# Editing a nanobody against a Thalassobaculum response regulator

Target, a response regulator receiver domain-containing protein from Thalassobaculum (possibly one domain of it): MRRIFIIDDCEDDCEALARTLKAQGVDQIRCFHELPDLAALEMDEHGLVILDLILGNHTDGLKVLEQMSALGLTKTPIFLVSGVMSNLLQVAESYGRARGLTIVGSVEKPVCPSEIARILPLR

Starting nanobody: QVQLVESGGGLVQVGGSLRLSCVVSGSVSGIILMGWYRQAPGKRREMVADIFDDDATLYAGSVKGRFTISRDNAKKTSYLQMNNVKPEDTGVYYCRLFSRNDYWGQGTQVTVSS

In silico complex, binder last:
Amino acid sequence: MRRIFIIDDCEDDCEALARTLKAQGVDQIRCFHELPDLAALEMDEHGLVILDLILGNHTDGLKVLEQMSALGLTKTPIFLVSGVMSNLLQVAESYGRARGLTIVGSVEKPVCPSEIARILPLR
Amino acid sequence: QVQLVESGGGLVQVGGSLRLSCVVSGSVSGIILMGWYRQAPGKRREMVADIFDDDATLYAGSVKGRFTISRDNAKKTSYLQMNNVKPEDTGVYYCRLFSRNDYWGQGTQVTVSS
């Protein structure tokens, strides 16, 4: 059973994404609208983090990547999203990979169902 | 006003070595990475190497083990040491600095001759 953690400060984007995931059979979805305490979460290689790189007015999404690396959460797949500039996505991919993280994809918002289907084996 | 100036490009023989430098002028804070990118004629610009504020590095597969990125924070400079160069390393090399803004240098030509 896959646990999905959505870290995105926009409540509407979280709800839309959660609705899409539920329609695709995912039943364990947690949304966070600010930087969560990652050490308190039960993350493993069977989960997925969907991370918005802009949390508020800052690039706090890179802090999530840094903290995941510091906690040794290198096997949990990470899918990056951003409502702004594609070069931030490229930088974040480099940032995470330089720290050994498992970056499975990235996309500019809005996130469409086909992007999610590519990272989830859906039937 | 932030400016990135590359130097050290030129002609180098196959198997040779070259060291590129990128000096940052002006005031910039919150540097996330400094990097080197390259573009051959008719091709897209590609990442060669990135170095982050904690000294973590990432290299393109085609240069790993041959090129080394480093930096000197006191001199506000990044370096790309290019060893055992190959003809496919020919191109214009651009310095990059990413912070709140994405800064690029004007490029320096590297030509690998047989």

The site centred on the target helix from N87 to R99, with L62 and E66 on a neighbouring helix and T59 and M85 in loops. Numbering is sequential along each chain and follows no antibody scheme. All structures and binding effects here were computed, and none is an experimental finding. Each step edited the baseline, the best design up to that point.

## 1. L33F+A56V

Binder L33, in CDR1, lay against target V91, while A56, in CDR2, grazed target A98 and R99. The pair was predicted to hurt binding and was dropped. No reliable pose emerged, so crowding by the larger side chains was only a possible explanation.

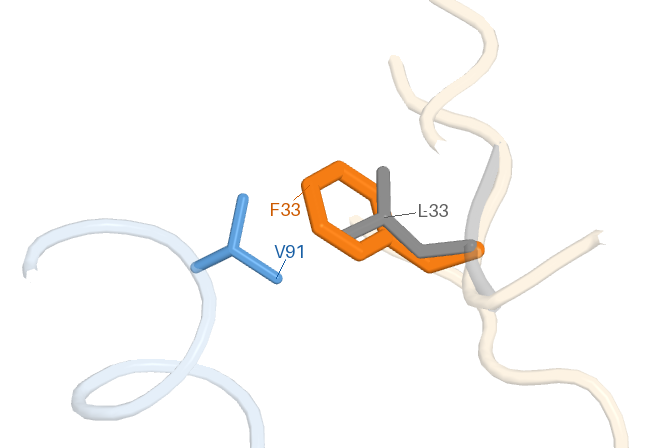
L33F overlaid on the earlier pose near target V91, with the old side chain gray, the new one orange and target residues blue. Each close-up shows one of several predicted models, with close polar atoms joined by dashes; the description keeps to bonds found in a majority of the models.

## 2. I32F+D53W

Binder I32, in CDR1, touched target L62 and Y95, and D53, in CDR2, hardly reached target R99. The predicted outcome was a gain of affinity, and both edits entered the baseline.

F32 added target V91 to its contacts, and W53 rested on target E66. Binder D54 gained packing and a hydrogen bond with target Y95, and binder A56 settled against target R99. The two rings probably covered the surface more fully, though their separate contributions were unresolved.

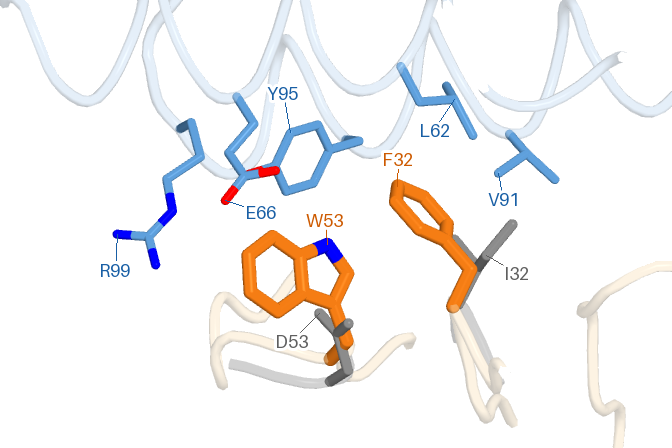
I32F+D53W with target L62, E66, V91, Y95 and R99.

## 3. F98V

Binder F98, in CDR3, sat against target M85, L88 and V91. Computed binding increased, and F98V was carried forward.

V98 touched target N87 and V91. Binder F32 picked up target T59 and L88 while leaving Y95, and binder W53 reached target L62. Binder D102 lost its hydrogen bond to target N87. The smaller valine may have let the two new rings seat better.

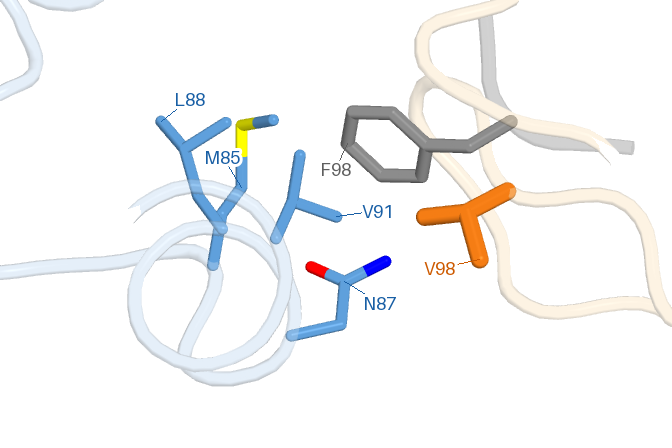
F98V with target M85, N87, L88 and V91.

## 4. A56Y+N101R

Binder A56 contacted target Y95 and R99, and N101, in CDR3, brushed target N87. The edits were expected to weaken binding, so the baseline stood.

Y56 lay against target A98 and R99 and hydrogen-bonded to the A98 backbone, while R101 stayed marginal. Binder F32, F52 and L58 lost target V91, A98 and S94, respectively. This step alone could not show which edit was responsible.

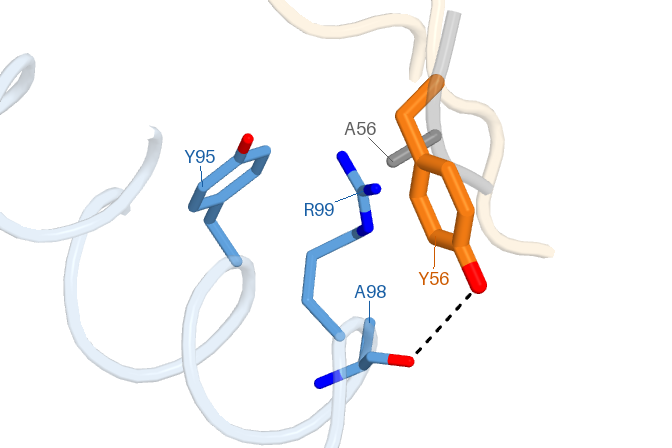
A56Y with target Y95, A98 and R99.

## 5. D54S+S99G

Binder D54, in CDR2, formed a salt bridge with target R99 and a hydrogen bond with Y95, despite sitting near the like-charged E66. Binder S99, in CDR3, grazed target N87. The prediction was a large loss of affinity, and neither edit was kept.

The variant could not be placed with confidence. Losing the salt bridge was a plausible cause, although glycine might also have loosened CDR3.

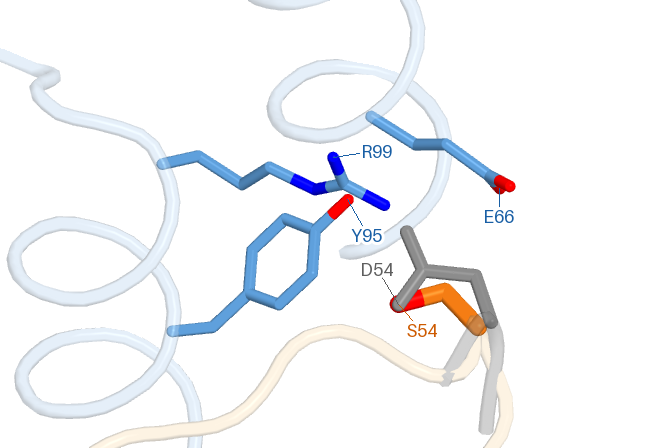
D54S overlaid on the earlier pose, with target E66, Y95 and R99.

## 6. D55G+A56Y

Binder D55, in CDR2, had no lasting target contact, and A56 touched target Y95 and R99. Modelled binding was about the same, and the baseline stayed.

G55 also made no steady contact, while the gains and losses around Y56 matched step 4. That exchange of contacts therefore seemed insufficient to explain the earlier decline.

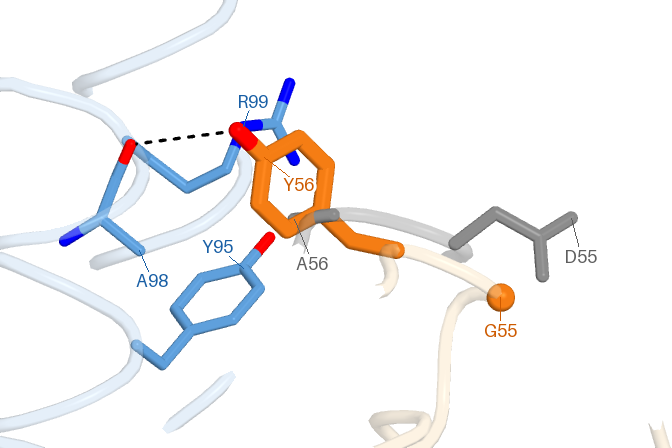
D55G+A56Y with target Y95, A98 and R99.

## 7. T57I+D102N

Binder T57, in CDR2, only skimmed target A98, as D102, in CDR3, did target N87. The pair was predicted to make little difference to binding and was not adopted. Both replacements remained peripheral, which probably explained why the changes in polarity and charge were tolerated.

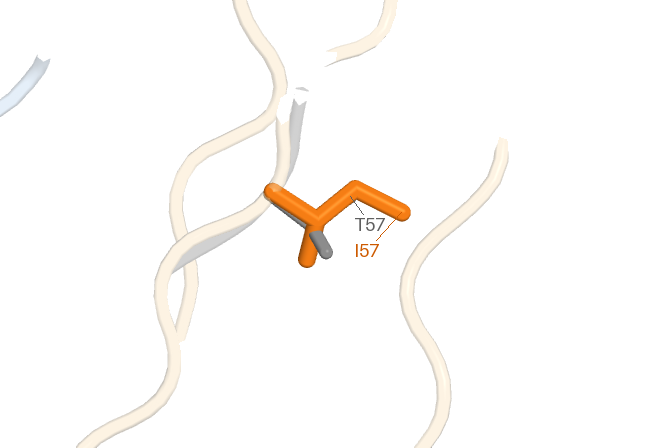
T57I, with no target residue near enough to be drawn.

## 8. A56Y

Binder A56, which rested on target Y95 and R99, was now edited alone. Predicted affinity was essentially unchanged, and the baseline kept alanine.

Y56 again bonded to the target A98 backbone, but binder F52 lost target A98, and binder L58 lost target S94 and R97. Gains and losses apparently cancelled. This pointed to N101R as the liability in step 4, at least alongside Y56, though its contacts did not show why.

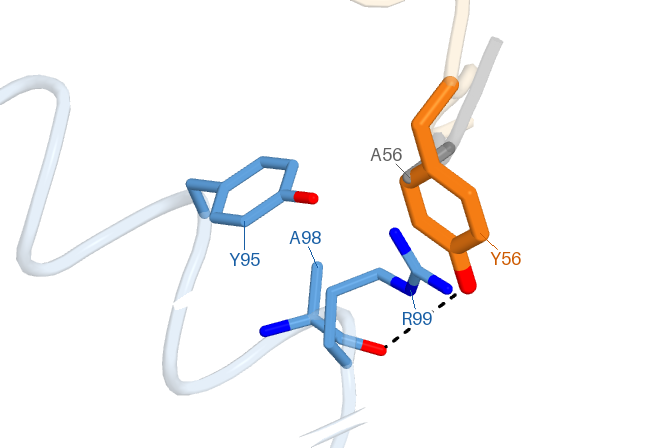
A56Y alone, with target Y95, A98 and R99.

## 9. L58Y+S99H

Binder L58, in CDR2, lay across target S94, R97 and A98, while S99 brushed target N87. Computed binding decreased sharply, and the pair was discarded.

Y58 kept target R97 and A98 but lost S94, and H99 grazed target M85. Binder F32 lost target V91, and binder V98 lost target N87. Either bulkier side chain could have shifted the nanobody on the helix.

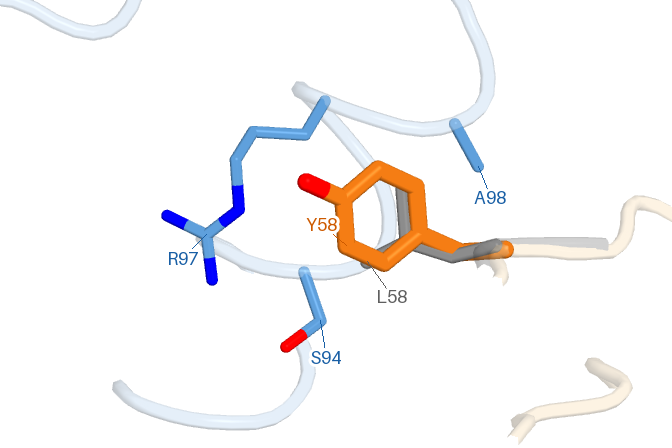
L58Y with target S94, R97 and A98.

## 10. F32I+W53S

Binder F32 covered target T59, L62, M85, L88 and V91. Binder W53 touched target L62 and Y95 and hydrogen-bonded to E66. The edits were predicted to hurt binding badly and were dropped.

No dependable pose was found. Removing both rings probably stripped away much of the hydrophobic contact, along with the tryptophan's hydrogen bond.

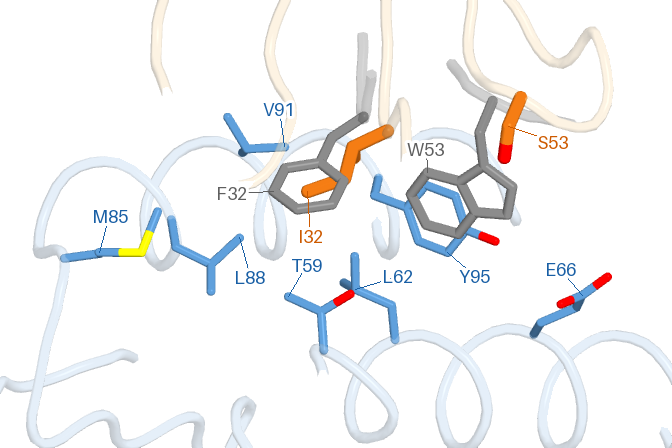
F32I+W53S with target T59, L62, E66, M85, L88, V91 and Y95.

## 11. L58M

Binder L58 contacted target S94, R97 and A98. The predicted outcome was a large loss of affinity, so leucine stayed.

M58 held only target A98. Binder F32 and V98 lost target V91 and N87, respectively, and binder R96 lost its hydrogen bond to target Q90. Since methionine is also hydrophobic, leucine's compact, branched shape seemed to be what mattered.

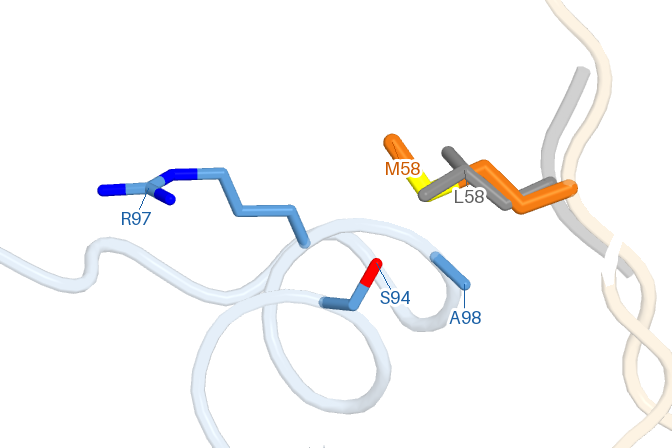
L58M with target S94, R97 and A98.

## 12. W53V+D54V

Binder W53 engaged target L62, E66 and Y95, and D54 bonded to target Y95 and R99. Modelled binding fell steeply, and the baseline was retained.

The variant had no trustworthy pose. Valine side chains can form neither hydrogen bonds nor salt bridges and cover less surface than tryptophan, which likely outweighed any relief of repulsion from target E66.

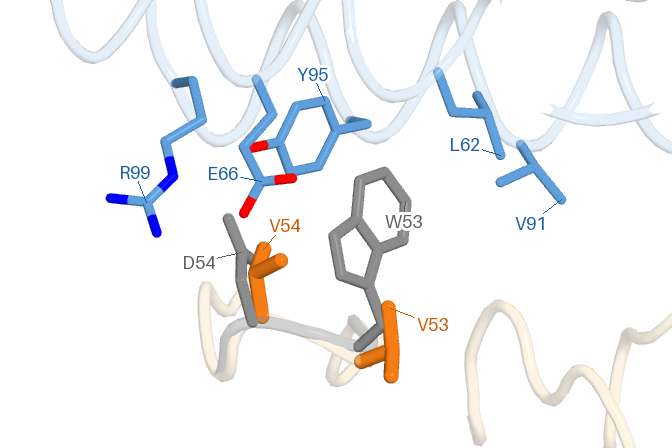
W53V+D54V overlaid on the earlier pose, with target L62, E66, V91, Y95 and R99.

## 13. F32I+D102T

Binder F32 spanned target T59, L62, M85, L88 and V91, whereas D102 scarcely met target N87. The pair was expected to weaken binding greatly and was set aside.

I32 reached only target L62, and T102 stayed marginal. Binder R96 and V98 lost their contacts with target Q90 and N87. The missing ring was the likelier cause, since position 102 had tolerated asparagine, but F32I was not tested alone.

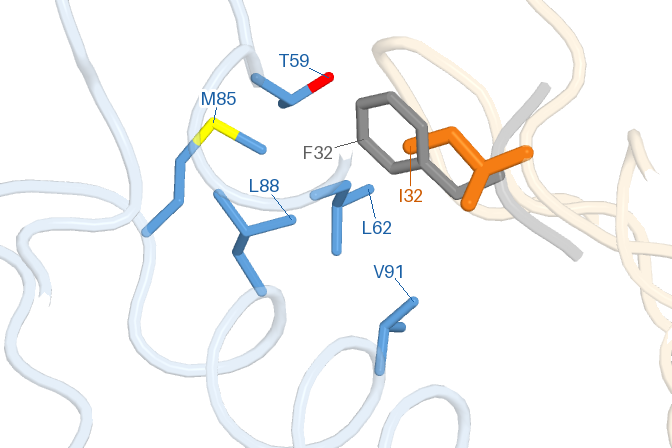
F32I with target T59, L62, M85, L88 and V91.

## 14. L58G+D102W

Binder L58 rested on target S94, R97 and A98, with D102 at the fringe near target N87. A large loss of affinity was predicted, and neither edit was kept.

The pose was too uncertain to read. Glycine presumably gave up leucine's packing, and tryptophan may have been too bulky at the other end of the helix.

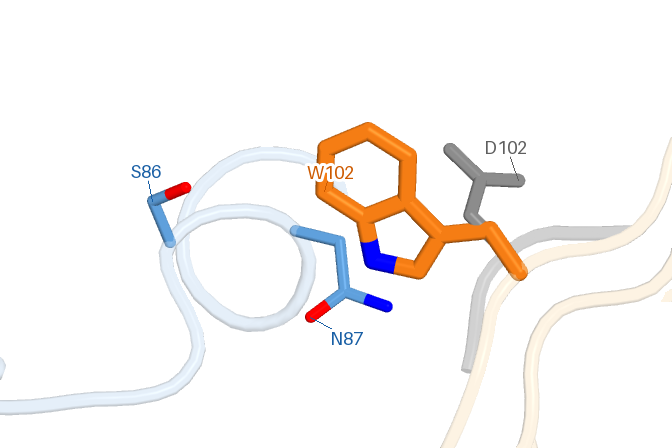
D102W overlaid on the earlier pose, with target S86 and N87.

## 15. F52M

Binder F52, in CDR2, sat against target S94, Y95 and A98. Computed binding decreased greatly, and phenylalanine stayed.

No convincing pose remained. A flexible methionine probably could not replace a flat, rigid ring against this part of the helix.

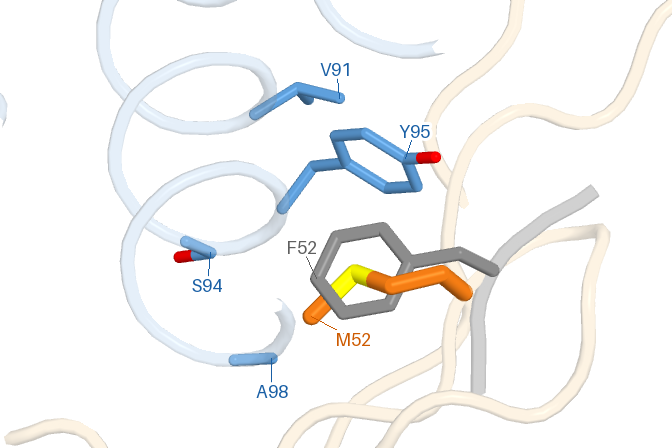
F52M with target V91, S94, Y95 and A98.

## 16. R96K+D102N

Binder R96, in CDR3, hydrogen-bonded to target Q90, and D102 grazed target N87. The pair was predicted to leave binding much as it was, and the baseline stood.

K96 made no steady contact, while N102 hydrogen-bonded to target N87. One bond may have offset the other, or neither contributed much.

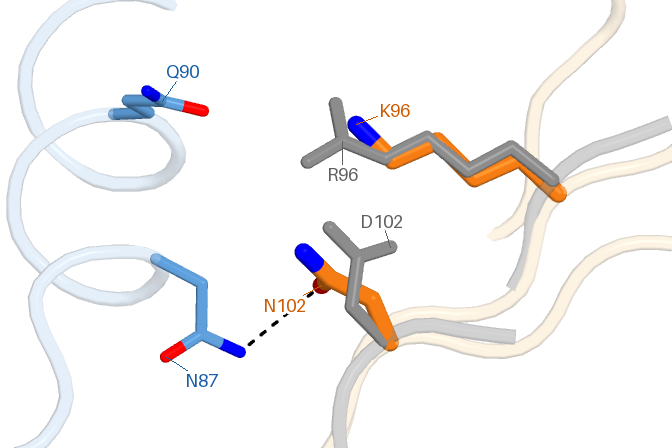
R96K+D102N with target N87 and Q90.

## 17. G30S+A56Y

Binder G30, in CDR1, had no persistent target contact, and A56 touched target Y95 and R99. The predicted outcome was a gain of affinity, and both edits joined the baseline.

S30 made no steady contact either. Y56 again touched target A98 and R99 and bonded to the A98 backbone, with the same losses elsewhere as in step 4, but binder W53 now also reached target V91. Because A56Y alone had been neutral, serine may have helped indirectly by restraining CDR1, perhaps only in this combination.

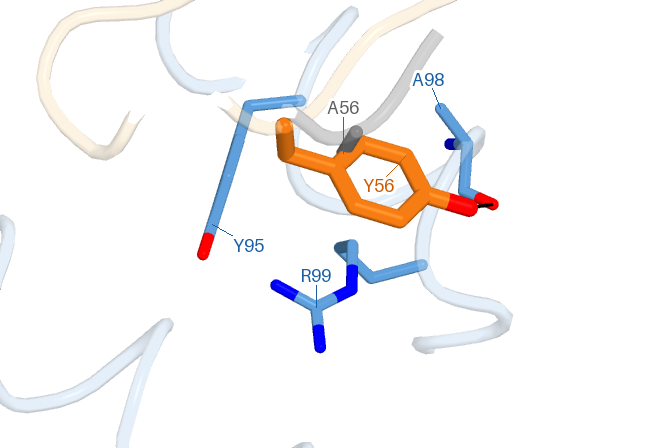
A56Y with target Y95, A98 and R99.

## 18. Y56P

Binder Y56 lay on target A98 and R99 and bonded to the A98 backbone. Modelled binding dropped sharply, and tyrosine was retained.

The variant could not be reliably placed. Since alanine had been tolerated here, distortion of CDR2 by proline seemed a likelier cause than loss of the ring alone.

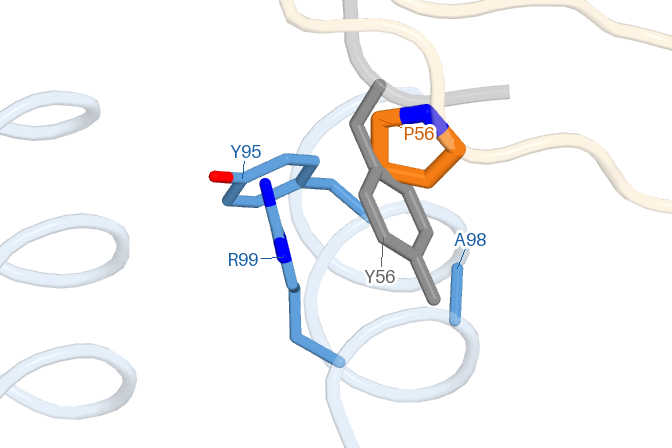
Y56P with target Y95, A98 and R99.

## Final design

The best design came from step 17 and carried G30S+I32F+D53W+A56Y+F98V. It was predicted to bind far better than the start, with moderate confidence in the modelled interface.

Final sequence: QVQLVESGGGLVQVGGSLRLSCVVSGSVSSIFLMGWYRQAPGKRREMVADIFWDDYTLYAGSVKGRFTISRDNAKKTSYLQMNNVKPEDTGVYYCRLVSRNDYWGQGTQVTVSS

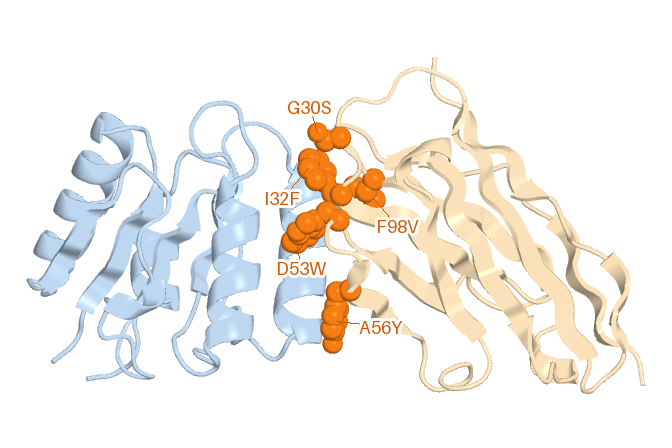
The final complex, with the target pale blue, the binder pale orange and side chains that differ from the start as orange spheres.

## What the predictions favored

The predictions favored an aromatic core on the binder: F32 over target T59, L62, M85 and L88, F52 against target V91, S94 and Y95, and W53 across target L62, V91 and Y95 with a hydrogen bond to E66. Beside it, an acidic binder D54 paired with target R99. Branched aliphatic side chains suited the flanks, with leucine preferred to methionine at binder position 58 and valine to phenylalanine at 98. Binder Y56 was favored only together with S30.

Peripheral binder positions 55, 57 and 102 tolerated some edits, as did 96 when paired with D102N. The clearest edits to avoid were methionine at 52 or 58 and proline at 56. Paired edits also argued against shrinking the rings at 32 and 53, removing the charge at 54, or placing arginine at 101.